Mutations in a minibinder against a Sphingomonas xinjiangensis acyl-CoA thioester hydrolase

A lysine, with its long hydrocarbon stem and charged tip, projects from a β-strand of the acyl-CoA thioester hydrolase of Sphingomonas xinjiangensis. That strand, with a nearby helix and loops, forms the site for an 87-residue minibinder. All structures and outcomes described here are computed predictions, and binding has not been measured.

Target sequence: MSDASTTTEMLIEVMPRDLNSAGLIDTAAYLRWVQAVVIRHWERFASKAAQDSTLWSAVKHVVSHEAAGRHEDHLVAHTRIKKLKGVRALFITTVTSGEKLLAEIESTWVCLDSSTKLPKALDPEVVRNFL

Starting binder: MDDFDEDLTDEEIDAEIDAEIERAARRGRPRRAIVFIVPDGPRRIVRFAFFRSDGELAVRGRSLADDDDEVDRLLQAALDEWDRAAD

Predicted complex (target, then binder):
């Protein structure tokens, strides 16, 4: 569980709303998928108490479009934490179709207290479980 | 307090965009988009920079959003327009 390749995988079904007018997957779809797979990663490793008290807010995304994606592509997202410091986490997410890399997304997230909405550092126990 | 509040300032965001411009130029030409979402009280400041496939900065923008749903709508509209123009 805590090996060097703690990653989370998510199968993606491309929907009509994920496509621009040219029929290609748009950047906004990648950001929605990043949010979904990052939250999946969190929920797999965080206790119920941590999940109930914590919100994740995206504060930065850098999307690199490596190849065009299409409606018929069968996509997989993979995400992992590259860095966790203080209240911030840096996730690296890739979206692939078979062996073809479509996009790479570097995303910075802030942990917030769910009741106050203010930044909150994760408890050391939570950090150990998910790095 | 600054130690407990890690919100990015406009200066820090500008520095990050500048660093990404340099990185994009060195890495060749994948089309890139950078998006920042910064709390502003109950609202969000959305900053973004979109790059052409040749690595040049095409647009740098700033918008206010009233909530997370509006952030999504603003980003979708802006990114869709530039995705189409970049194709």
């Amino acid at each position: 569980m805590s090996d060097a390749s703690t990653t989370t995988e998510m199968l993606i079904e491309v929907m009509p709303r994920d496509l621009n007018s040219a029929g290609l997957i748009d950047t906004a779809a990648y950001l929605r998928w990043v949010q979904a797979v990052v939250i999946r990663h969190w929920e797999r490793f965080a206790s119920k108490a941590a999940q109930d008290s914590t919100l994740w807010s995206a504060v930065k995304h850098v999307v690199s479009h490596e190849a065009a994606g299409r409606h018929e592509d069968h996509l997989v997202a993979h995400t992992r934490i590259k860095k966790l410091k203080g209240v911030r986490a840096l996730f690296i997410t890739t979206v692939t179709s078979g062996e073809k890399l479509l996009a790479e997304i570097e995303s910075t997230w802030v942990c917030l207290d769910s009741s106050t909405k203010l930044p909150k550092a994760l408890d050391p126990e939570v950090v150990r479980n998910f790095l | 307090m600054d130690d407990f509040d890690e919100d990015l300032t406009d200066e820090e965001i500008d520095a990050e965009i500048d660093a990404e411009i340099e990185r994009a130029a060195r890495r060749g030409r994948p089309r890139r988009a950078i998006v920042f979402i910064v709390p502003d009280g109950p609202r969000r400041i959305v900053r973004f920079a979109f790059f052409r496939s040749d690595g040049e900065l095409a647009v740098r923008g700033r918008s206010l959003a009233d909530d997370d749903d509006e952030v999504d709508r603003l980003l979708q509209a802006a990114l869709d327009e530039w995705d189409r123009a970049a194709d």

In the starting model, the binder's first strand and the loop before it pair with the target's strand, through backbone hydrogen bonds from binder R31, A33, V35 and I37 to target H65, V63, H61 and V59. The lysine is target K60. Each trial makes one mutation in the current lead, initially the starting binder, and is compared with that lead.

Trial 1, I37V, is predicted to weaken binding. Binder I37 hydrogen-bonds through its backbone to target V59 at one end of the paired strands, and with valine the model cannot place the binder reliably. Valine offers the same backbone, so the extra carbon of isoleucine probably helps to seat the strand.

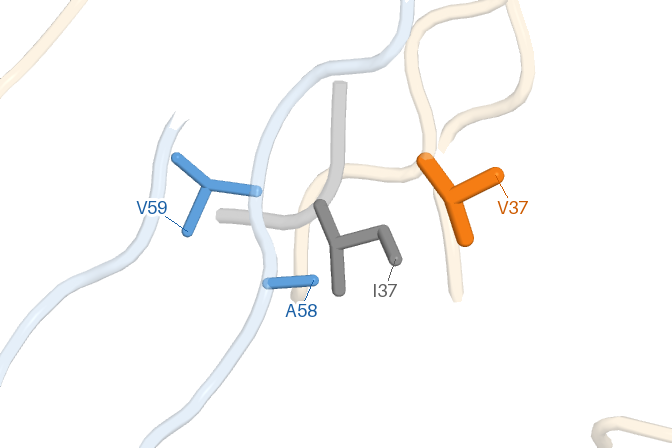
I37V is shown beside target A58 and V59, with the old side chain in gray, the new one in orange and target residues in blue. These views use one predicted model apiece and draw its polar contacts as dashes; the text counts only contacts that most of the models share.

In trial 2, F36Y is expected to help greatly. Both the old and the new ring rest against target K60 from the binder's first strand, so the contacts alone do not explain the gain. Tyrosine may suit a lysine neighbor because it keeps a flat face for the stem while adding a polar hydroxyl. This design becomes the current lead.

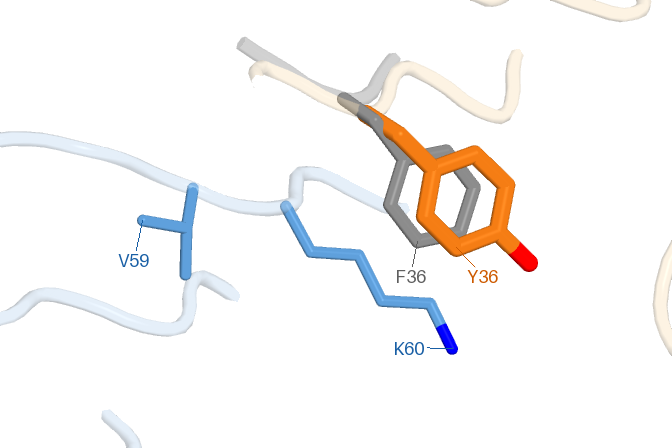
F36Y is shown with target V59 and K60.

Trial 3 makes E16Q, which is predicted to weaken binding sharply. Binder E16, in the first helix, forms a salt bridge with target K60, whereas glutamine finds no lasting partner. A hydrogen bond from binder D5 to the backbone of target V87 also disappears. The two side chains are similar in size, which points to the negative charge as the useful feature.

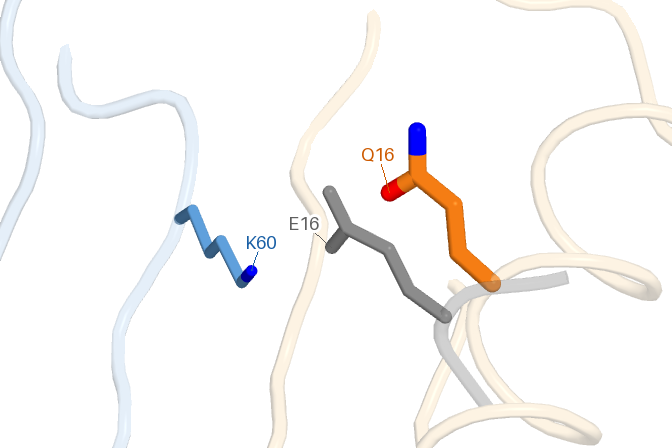
E16Q is shown with target K60.

R31H, in trial 4, is expected to hurt badly. In the loop before the first strand, histidine keeps arginine's backbone pairing and packing with target H65, so the local contacts offer no explanation. Elsewhere, binder D5 trades its bond to target V87 for a salt bridge with K60, binder A33 settles against target V63, and binder D7 loses its salt bridge with target R88. The cost may lie in this rearrangement.

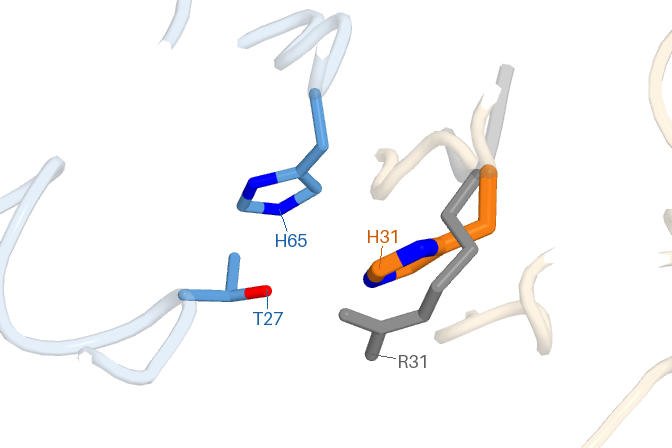
R31H is shown with target T27 and H65.

With Y36Q, trial 5 is predicted to weaken binding severely. The tyrosine ring lies against target K60, and once glutamine replaces it no dependable complex emerges. A polar group without the ring appears to be insufficient.

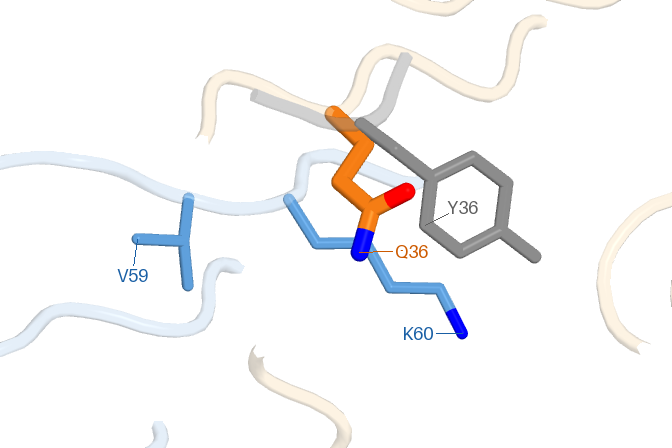
Y36Q is shown with target V59 and K60.

Trial 6, Y36M, is expected to hurt a great deal. Methionine still lies against target K60, but binder F4 leaves target T108 and binder D5 loses its bond to target V87. Taken together, the four side chains seen at position 36 suggest a preference for an aromatic ring, which a flexible hydrophobic chain cannot replace.

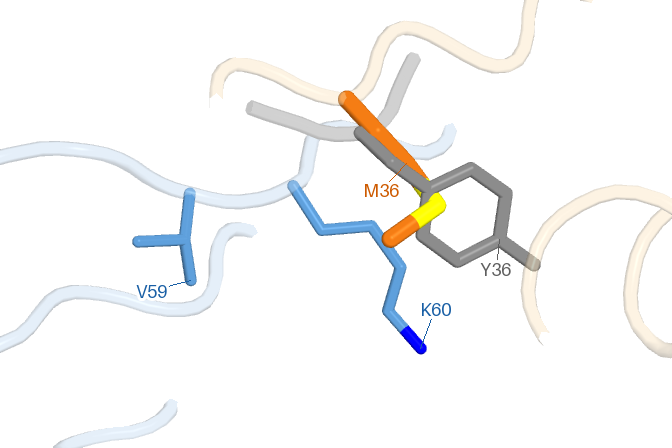
Y36M is shown with target V59 and K60.

In trial 7, E6R is predicted to strengthen binding. In the current lead, E6 of the binder's N-terminal loop only grazes target R88. With arginine, the position regains a backbone hydrogen bond to R88 that the starting model had. Since this is a backbone contact, the gain may reflect how the loop sits rather than charge pairing. The design, carrying F36Y and E6R, becomes the current lead.

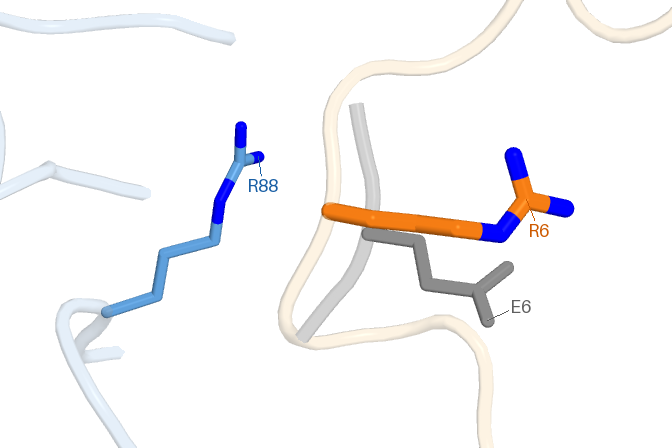
E6R is shown with target R88.

Trial 8 introduces L75E and is expected to hurt considerably. Binder L75, in the second helix, has no persistent contact with the target, while glutamate presses against target L31. The new contact puts a charge beside a hydrophobic side chain, and losing the leucine may also loosen the binder's own core.

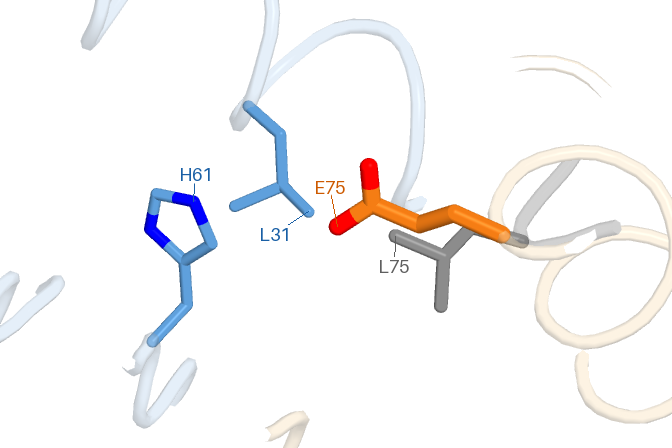
L75E is shown with target L31 and H61.

D80N, in trial 9, leaves predicted binding about the same. Binder D80, in the second helix, sits near the like charge of target D26, and asparagine just brushes target D26 and A28. Removing the apparent repulsion brings no clear benefit, so D80 stays.

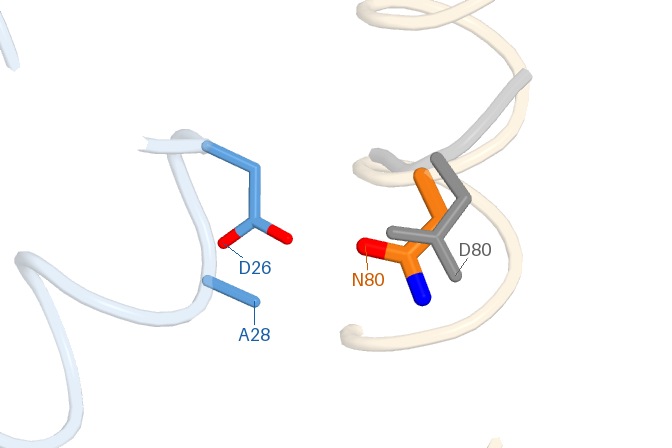
D80N is shown with target D26 and A28.

Trial 10, V35K, is predicted to weaken binding. Binder V35 pairs its backbone with target H61 in the middle of the strand. Lysine pairs with target V63 instead, lies against H65 and hydrogen-bonds to T27, and the binder adopts a different pose. A compact, β-branched residue probably helps to hold the original strand register.

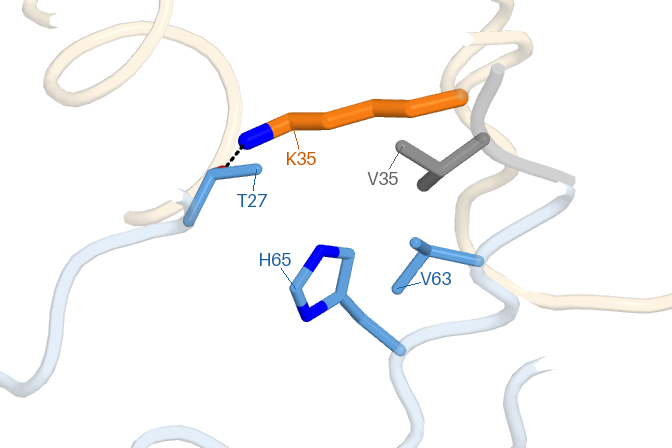
V35K is shown with target T27, V63 and H65, with the old binder laid onto the new pose.

For R26K, in trial 11, no real change in binding is expected. Neither residue at this position in the binder's first helix keeps contact with the target, and the charge is conserved. The lead retains R26.

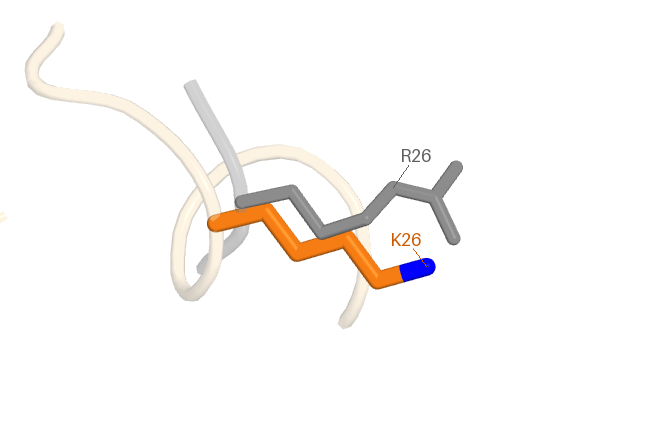
R26K is shown with no target residue close enough to draw.

Trial 12 makes E56R, with little predicted effect on binding. This binder loop position stays clear of the target before and after, which probably explains why a charge reversal is tolerated. The mutation is not carried forward.

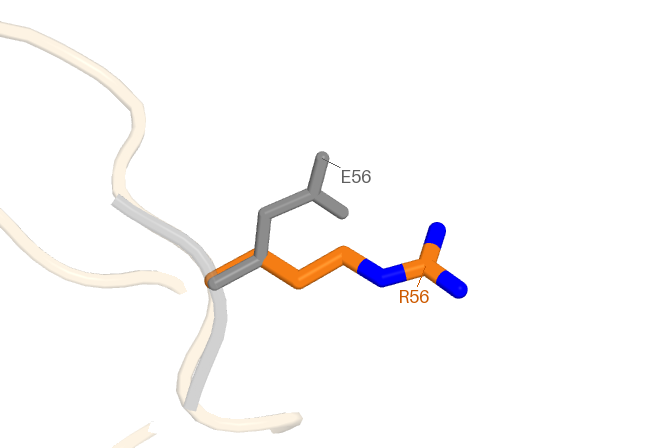
E56R is shown with no target residue within drawing range.

In trial 13, L79S is expected to hurt. From the second helix, binder L79 covers target T27 and A28. Serine still touches T27 and hydrogen-bonds to it, but no longer covers A28. Among other shifts, binder D72 engages target R17 and R32, while binder Q76 loses its hydrogen bond to target R32. The new polar contacts seem not to repay the lost hydrophobic packing.

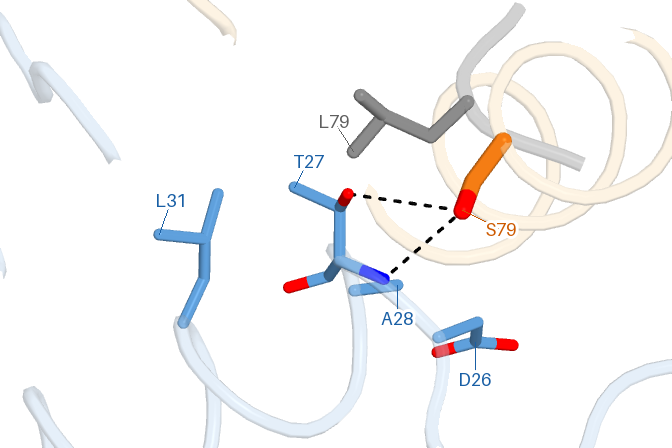
L79S is shown with target D26, T27, A28 and L31.

D5N, in trial 14, is predicted to leave binding essentially unchanged. Binder D5, in the N-terminal loop, now rests on target K85, and asparagine skims the stretch from K85 to R88. The charge at this position appears dispensable, and the lead stays as it is.

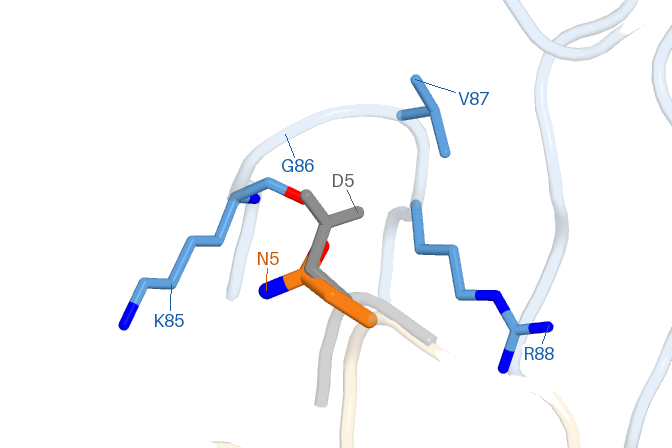
D5N is shown with target K85, G86, V87 and R88.

Trial 15, W82L, is predicted to weaken binding substantially. Binder W82 reaches from the second helix to both target T27 and H65, and leucine holds on to neither. Binder D83 also loses its hydrogen bonds to target T27, and binder Q76 its bond to target R32, although binder D72 gains contacts with target R17 and R32. The broad indole probably spans a gap between the target's helix and strand that leucine cannot fill.

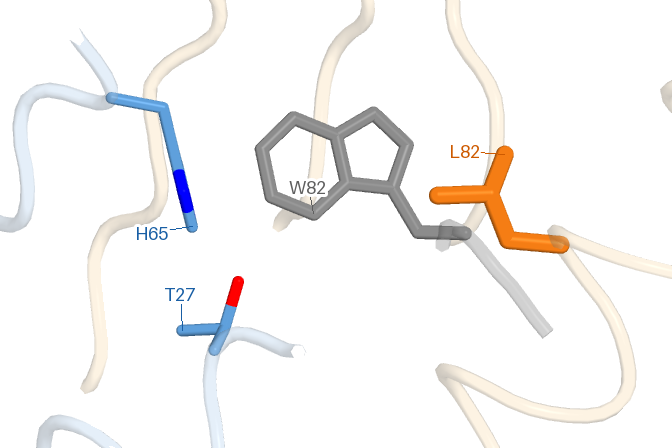
W82L is shown with target T27 and H65.

With D7I, trial 16 is expected to hurt markedly. Binder D7, in the N-terminal loop, forms a salt bridge with target R88, which isoleucine scarcely reaches. The bond from binder Q76 to target R32 is lost as well. A hydrophobic side chain cannot balance the arginine's charge, which likely accounts for the result.

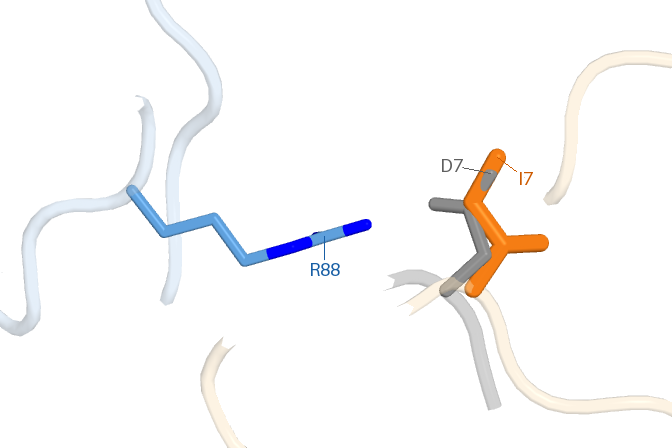
D7I is shown with target R88.

In trial 17, the binder mutation R32Y is predicted to weaken binding. Arginine and tyrosine both lie against target S64 from the first strand. Binder R29 gains a hydrogen bond to S64, while binder Q76 loses its bond to the target's own R32. The local contacts do not make the cause clear.

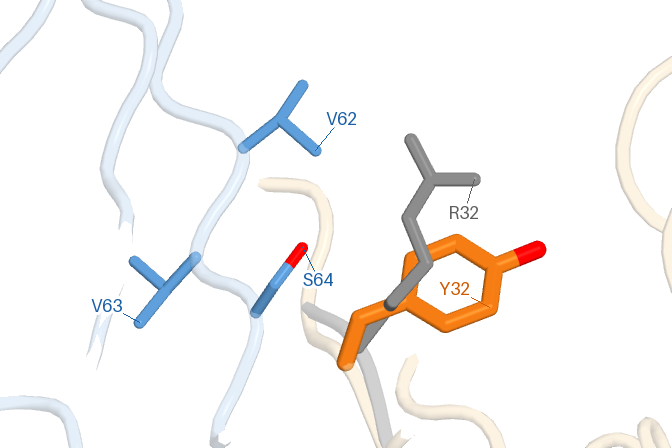
R32Y is shown with target V62, V63 and S64.

The best design overall is the lead from trial 7, carrying E6R and F36Y. It is predicted to bind far more strongly than the starting binder, and its interface is modelled with confidence.

Final binder: MDDFDRDLTDEEIDAEIDAEIERAARRGRPRRAIVYIVPDGPRRIVRFAFFRSDGELAVRGRSLADDDDEVDRLLQAALDEWDRAAD

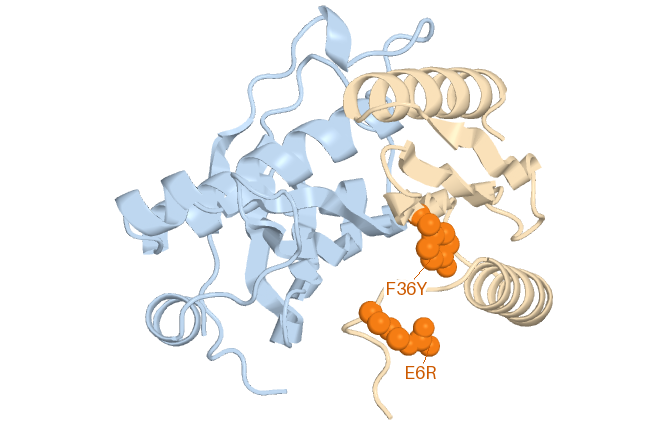
The final complex is shown with the target in pale blue, the binder in pale orange and the side chains that differ from the start as orange spheres.

For this target, the predictions favor a binder strand paired in register along target V59 to H65, with β-branched valine at binder position 35 and isoleucine at 37. Target K60 is best served by both an aromatic ring at binder 36, preferably tyrosine, and an acid at binder 16. Arginine is preferred to the alternatives tried at binder 6, 31 and 32, for less evident reasons.

On one flank, the predictions favor an acid at binder 7 for target R88. The untested binder F4 also nestles among target K83, K85, R88, A89, L90 and T108. On the other flank, they favor large hydrophobic side chains, with binder L79 over target T27 and A28 and binder W82 between target T27 and H65.

The predictions argue against removing the acids at binder 7 and 16, dropping the ring at 36, shrinking the side chains at 37, 79 or 82, and placing a charge at 35 or 75. The substitutions tried at binder 5, 26, 56 and 80 are expected to make little difference.